User: The target is an NAD-dependent epimerase/dehydratase domain-containing protein from Acidobacteriota.

Target sequence: MYPLSLRFFNVYGPRQDPSSPYSGVLSLFMKHLLARNSPTIFGDGEQSRDFTYVEDVAELCVKAAHARGVEGKMYNAGNGGRYTLNFLWNALQKMEGIRIPARYEAPRAGDVRHSQADISAAVAELGHAPRFSIEEGLRRTLEWYRREG

Starting antibody Fv, numbered sequentially along the heavy (H:) and light (L:) chains: VH: DVQLQESGPSLVKPSQTLSLTCSVTGDSISSGGWSWIRKFPGNRLEYMGYVANRDITYYNPSLKSRISITRDTSKNQYYLDLNSVTTEDTATYYCANAFLEYWGQGTLVTVSA VL: DIVLTQSPATLSVTPGNSVSLSCRASQSVYGQLHWYQQKSHESPRLLIKYASESASGIPSRFSGSGSGTDFTLSINSVETEDFGMYFCQQDNQWNATFGGGTKLEIK

Predicted structure:
């Protein structure tokens, strides 16, 4: 049996590896927020990414293990939404009730402006059904960082 | 809906402390952030600062030696104290949430001998 | 401090016509620019946030555009209730600042 492959887009949630020197943008934003420090945004902040909450990843993995006719295929595993860095930083500030302006610097070479998963195949063939809104996922992840930190 | 209302003296003498209260209804100030802004004669607006969760504050650097913003969550009120006022502090004072979405009606404070 | 320069200082318009109000920042504020209306004897009212996003309950005749240093508030088909002061505000830095305002008045 040939296994299927899942391509994950910016997975986030509790228990992300804090030892990575290149932690995801949400992890860095939450660290800066709780430390009351300005994060750095490379570009104008209107670049966007698809973020997938870790419980939605786990549910898709279970569904993929029971799927038929999917051997050797590759599926995009994301939320199917698109969120700018400015939106994410503003949402986090609002959850904490404070205003902390980001610092903006020149775009880095190789940064993509927009990245969004086309999840239609995973929805149709694996039953992928993301349950967590970006707001709820951010809230849960921030609560975990607050306890851990 | 969230409503904010300023109260306090309309006249303060130079060198005294200007003290204002903002009463908030329709939401709890125990969460979120809460700001003070003033508008001088001639329509110039100045952001003064805020108080937020865990009593974290930010003050406009031009005021930081004279300003204090505090809160009493049991009364759902927050406060502005501006020390050592001069006639140049004559303005309409507004309270608002930290993101300046909801504003009080404003209260005119005149600093005069 | 970031200085916001609004122009014109006064804009006279006949109701039904459209107008554009300018706000120029002394350095980039990226998209962190907001627009307020203040009528006589009222508090400021948020119209546009983050350069182009309408605040809740704002009529569609108000729109915002721009980024970086040059921003525009547009009012299509001005109504008599629209006359008053308009301010831009930036919060790209810890010390938020306001523009000097544009007075919109009947011609």

Model: Every structure and outcome here is a computed prediction, and none comes from a binding measurement.

User: In CDR-L1, L:Gln32 hydrogen-bonds to the target's Tyr104. Is the L:Q32E variant predicted to bind less or more avidly than the starting design?

Model: Less avidly, so the starting design remains the parent. The variant has no reliable pose from which to read contacts. This loop also lies against the target's Asp44, so an added negative charge may be unwelcome.

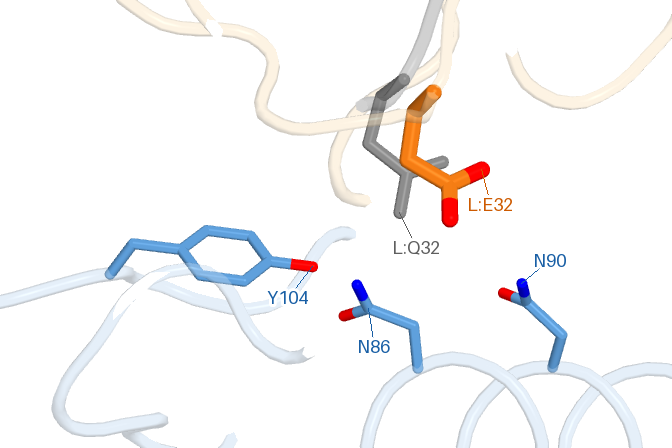
L:Q32E overlaid on the parent's pose, with the old side chain in gray, the new one in orange and the target's Asn86, Asn90 and Tyr104 in blue. Each close-up shows one of several predicted models, with close polar atoms joined by dashes; the text counts only contacts that most of the models share.

User: Next door, L:Gly31 makes no consistent contact with the target. Is L:G31S likely to be harmful to binding?

Model: No, it is predicted to be beneficial, and this design becomes the parent. The serine hydrogen-bonds to the target's Glu46. Elsewhere, L:Gln32 and L:Asn92 lose their contacts with the target's Tyr104, and L:Trp94 loses its hydrogen bond to the target's Ser38. A small hydroxyl donor suits a carboxylate, and the new bond apparently outweighs those losses.

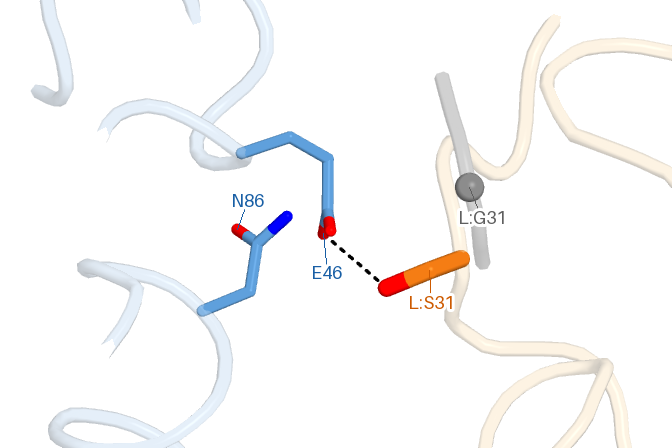
L:G31S with the target's Glu46 and Asn86.

User: H:Tyr50, in CDR-H2, rests against the target's Ile98. Before I put H:Y50M on the order sheet, is it expected to hurt binding?

Model: Yes, predicted binding suffers badly, and the parent stays. No dependable pose emerges. Methionine is hydrophobic, but its flexible chain probably cannot replace the broad, rigid surface of the ring.

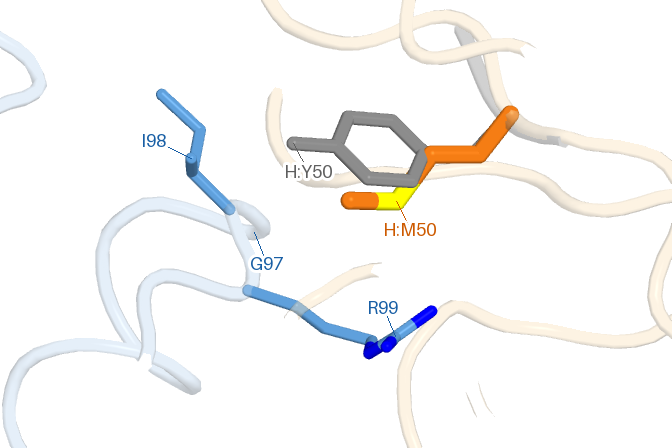
H:Y50M overlaid on the parent's pose, with the target's Gly97, Ile98 and Arg99.

User: Would H:Y50R, replacing that same tyrosine on the target's Ile98, likely compromise the binder's hold?

Model: Yes, the modelled hold is far weaker, so the tyrosine is kept. Again the pose is uncertain. Arginine would bring a positive charge near the target's Ile98 and Arg99, but since neutral methionine also fares badly, the simpler inference is that the tyrosine's shape and hydroxyl are hard to replace.

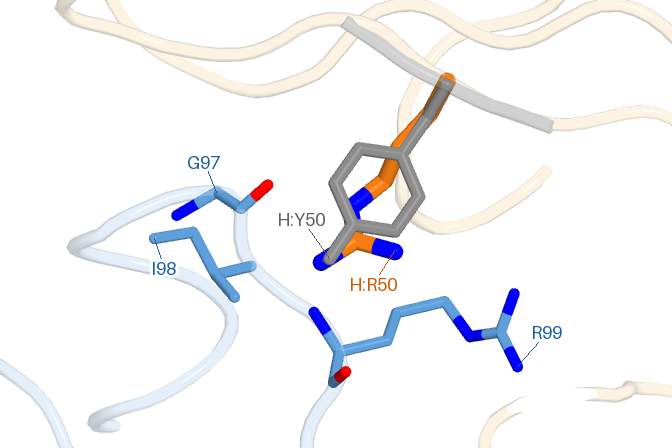
H:Y50R overlaid on the parent's pose, with the target's Gly97, Ile98 and Arg99.

User: H:Ala52 also sits against the target's Ile98. What happens to predicted binding if we go with H:A52D?

Model: It improves, making this design the parent. The aspartate forms a salt bridge with the target's Arg36, and H:Arg54 now packs against that arginine too. The carboxylate plausibly eases the repulsion between the positive side chains, which seems worth more than alanine's small hydrophobic contact.

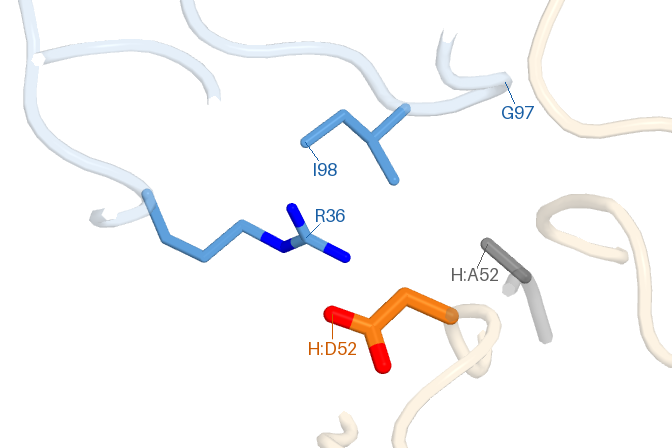
H:A52D with the target's Arg36, Gly97 and Ile98.

User: L:Ala96, in CDR-L3, only grazes the target's Arg99. Good or bad for modelled binding: L:A96L?

Model: Neither good nor bad in the prediction, so the parent is unchanged. The leucine packs against the target's Arg99, and L:Asp91 gains a salt bridge to it, but the backbone of L:Trp94 loses its hydrogen bond to the same residue. The gains and the loss may simply cancel.

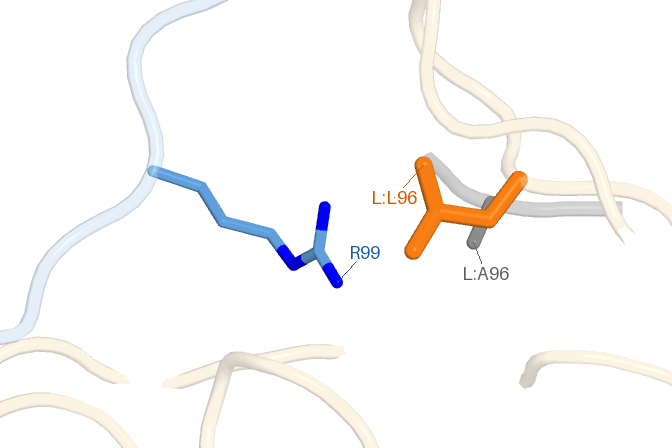
L:A96L with the target's Arg99.

User: H:Tyr58, in CDR-H2, brushes the target's Arg36. Is the H:Y58L variant predicted to bind less or more avidly than the parent?

Model: About equally avidly, and the edit is not carried forward. The leucine makes no lasting contact with the target. The position seems too peripheral for the ring to contribute much.

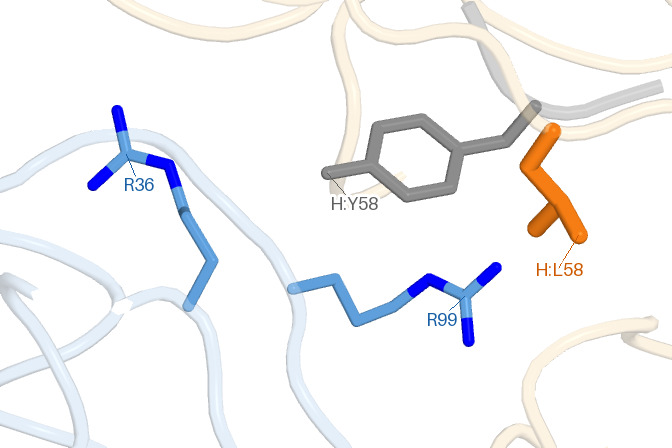
H:Y58L with the target's Arg36 and Arg99.

User: In CDR-L1, L:Tyr30 lies against the target's Asp44 and Tyr104. Is L:Y30K likely to be harmful to binding?

Model: Yes, it is predicted to be very harmful, and the parent stands. The lysine still packs on the target's Tyr104, but it loses the contact with Asp44 and forms no salt bridge there. A flat ring probably covers this patch better than a thin, flexible chain, even one whose charge looks complementary.

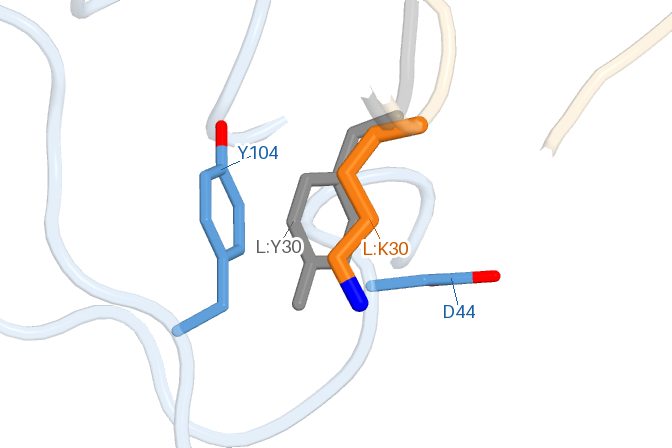
L:Y30K with the target's Asp44 and Tyr104.

User: H:Arg54, in CDR-H2, hydrogen-bonds to the backbone of the target's Leu34 and packs against its Arg36 despite the like charge. Before I order H:R54F, is it expected to hurt binding?

Model: Yes, predicted binding drops steeply, so the parent is retained. The variant settles into no trustworthy pose, which leaves the cause uncertain. Removing the like charge is evidently not enough, and a bulky, nonpolar ring may fit poorly in this polar spot.

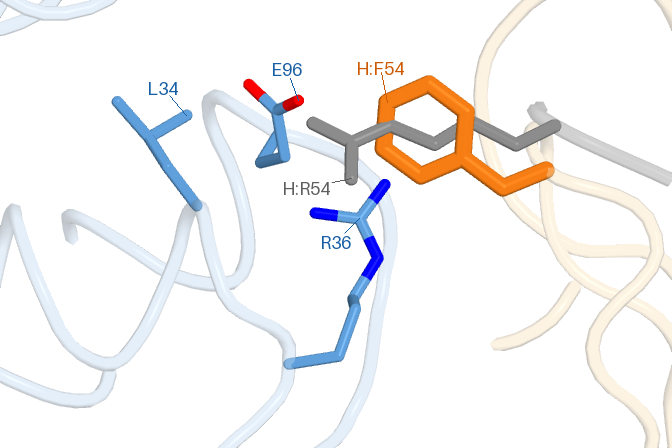
H:R54F with the target's Leu34, Arg36 and Glu96.

User: In CDR-L3, L:Asn92 lightly touches the target's Pro101, Ala102 and Tyr104, while L:Gln93 skims its Arg99 and Pro101. Would L:N92A/L:Q93E likely compromise the binder's hold?

Model: Unlikely; the hold is predicted to tighten, and this design becomes the parent. L:Ala92 stays in faint contact with the target's Pro101 and Ala102. The backbone of L:Glu93 hydrogen-bonds to the target's Arg99, and H:Tyr50 gains packing against that arginine. The loop may sit better, or the added negative charge may suit its positive neighbor, but neither edit can be credited alone.

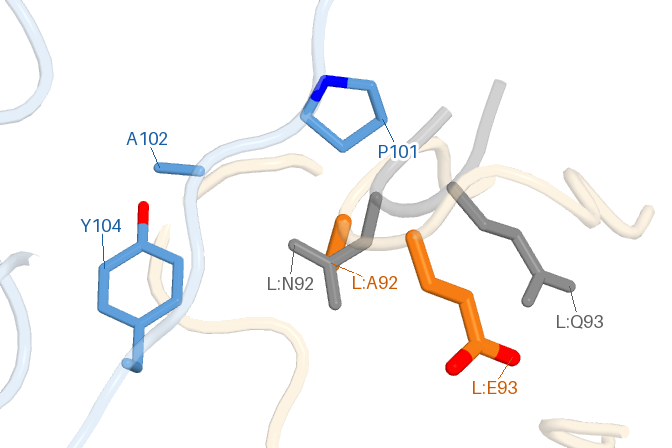
L:N92A/L:Q93E with the target's Pro101, Ala102 and Tyr104.

User: H:Ser31, in CDR-H1, just reaches the target's Glu96 and Gly97. What happens to predicted binding if we go with H:S31L?

Model: Nothing really; it is roughly unchanged, and the parent stays. The leucine touches the same residues just as lightly. It probably finds no hydrophobic surface to bury itself against.

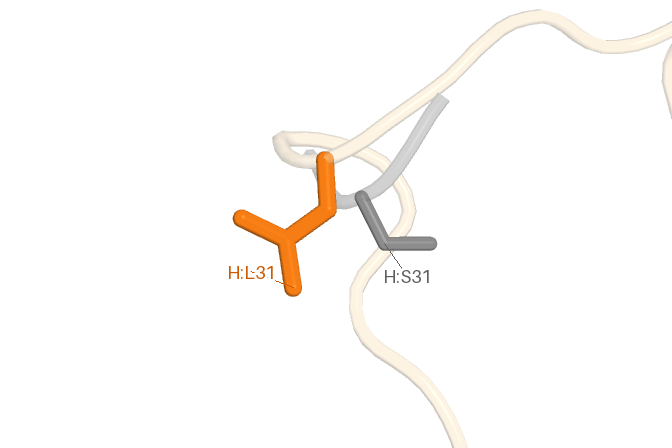
H:S31L, with no target residue close enough to be drawn.

User: Back to H:Arg54, which bonds to the backbone of the target's Leu34 and leans on its Arg36. Good or bad for modelled binding: H:R54N?

Model: Neither, as predicted binding is about the same, so the arginine remains. The asparagine gives up the hydrogen bond and only brushes the target's Arg36, but it also removes the like charge, which may compensate. This suggests that phenylalanine's trouble comes from its bulk or nonpolar character more than from losing the arginine.

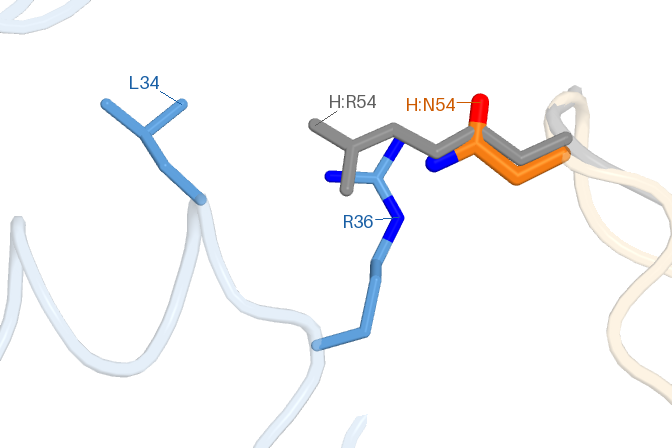
H:R54N with the target's Leu34 and Arg36.

User: L:Asp91, in CDR-L3, makes only glancing contact with the target's Arg99 and Pro101. Is the L:D91E variant predicted to bind less or more avidly than the parent?

Model: Less avidly, and the parent is kept. The glutamate merely grazes the target's Asn90 and Arg99. Meanwhile, L:Glu93 loses its backbone hydrogen bond to the target's Arg99, and L:Trp94 and H:Ile56 lose their packing on the target's Ile100 and Arg36, respectively. The charge is unchanged, so the extra length likely nudges the loop out of place.

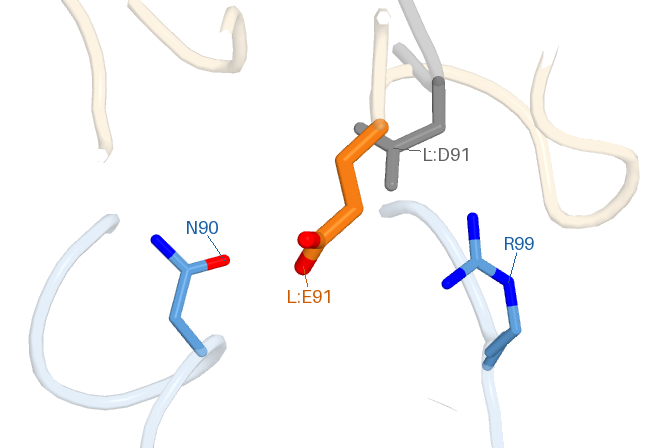
L:D91E with the target's Asn90 and Arg99.

User: In CDR-L2, L:Tyr50 packs against the target's Asn90. Is L:Y50T likely to be harmful to binding?

Model: No, it is predicted to be neutral, and the parent does not change. The threonine hardly reaches the target's Asn90. Packing a ring against this small polar side chain apparently adds little.

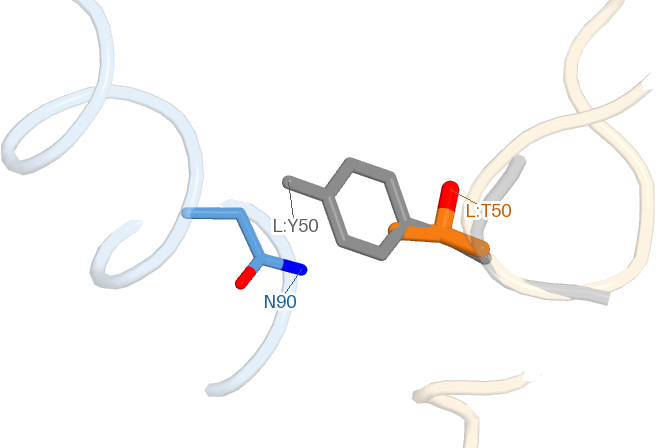
L:Y50T with the target's Asn90.

User: L:Trp94, in CDR-L3, lies along the target's Arg99, Ile100 and Pro101, and its backbone hydrogen-bonds to that arginine. Before I put L:W94M on the order sheet, is it expected to hurt binding?

Model: No, it is essentially neutral in the prediction, so the tryptophan stays. Methionine keeps the backbone bond and the packing on the target's Arg99 and Pro101, though not on Ile100. H:Ala98 gains packing on the target's Arg99 while H:Tyr50 loses it, and H:Ile56 comes off the target's Arg36. A long hydrophobic side chain seems sufficient here.

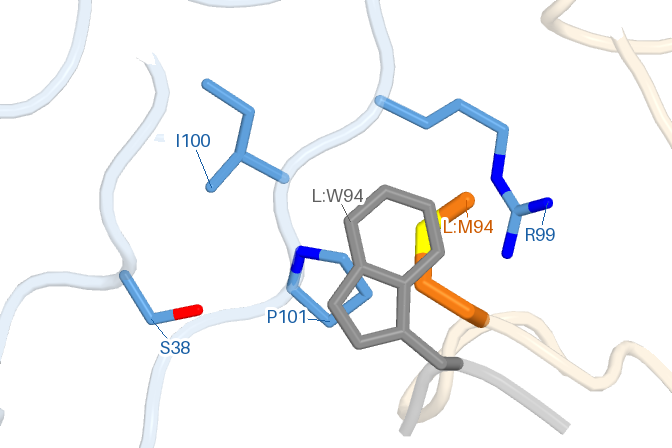
L:W94M with the target's Ser38, Arg99, Ile100 and Pro101.

User: Which design comes out best overall?

Model: The one carrying H:A52D/L:G31S/L:N92A/L:Q93E. It is predicted to bind far better than the starting design, with a confidently modelled interface.

Its sequence is: VH: DVQLQESGPSLVKPSQTLSLTCSVTGDSISSGGWSWIRKFPGNRLEYMGYVDNRDITYYNPSLKSRISITRDTSKNQYYLDLNSVTTEDTATYYCANAFLEYWGQGTLVTVSA VL: DIVLTQSPATLSVTPGNSVSLSCRASQSVYSQLHWYQQKSHESPRLLIKYASESASGIPSRFSGSGSGTDFTLSINSVETEDFGMYFCQQDAEWNATFGGGTKLEIK

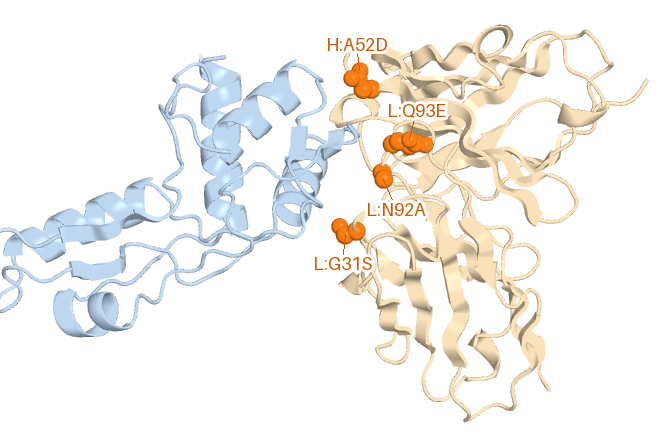
The whole final complex, with the target in pale blue, the binder in pale orange and the side chains that differ from the start as orange spheres.

User: What does this target want from a binder?

Model: The predictions favor a close fit around the target's loop from Gly97 to Pro101, especially Arg99. That arginine makes hydrogen bonds with H:Tyr47, H:Tyr50 and the backbone of L:Glu93 and L:Trp94. Tyrosine is preferred at H:50, while L:94 accepts tryptophan or methionine. H:Phe99 covers the loop and the adjoining helix, H:Gly33 pairs backbones with the target's Gly97, and H:Glu101 forms a salt bridge with its Lys94, though no edit tests these positions.

On either side, the predictions favor matched polar partners: aspartate at H:52 for the target's Arg36, and serine at L:31 for its Glu46 and Asn86. They also favor tyrosine at L:30 over the target's Asp44 and Tyr104, neutral glutamine at L:32, which ends up bonded to its Asn90, and the pairing of L:Ala92 with L:Glu93. Polar arginine or asparagine serves at H:54, and the substitutions at H:31, H:58, L:50 and L:96 make little predicted difference.

The changes to avoid, on these predictions, are flexible chains in place of H:Tyr50 or L:Tyr30, a bulky nonpolar ring at H:54, a negative charge at L:32 and a longer acid at L:91.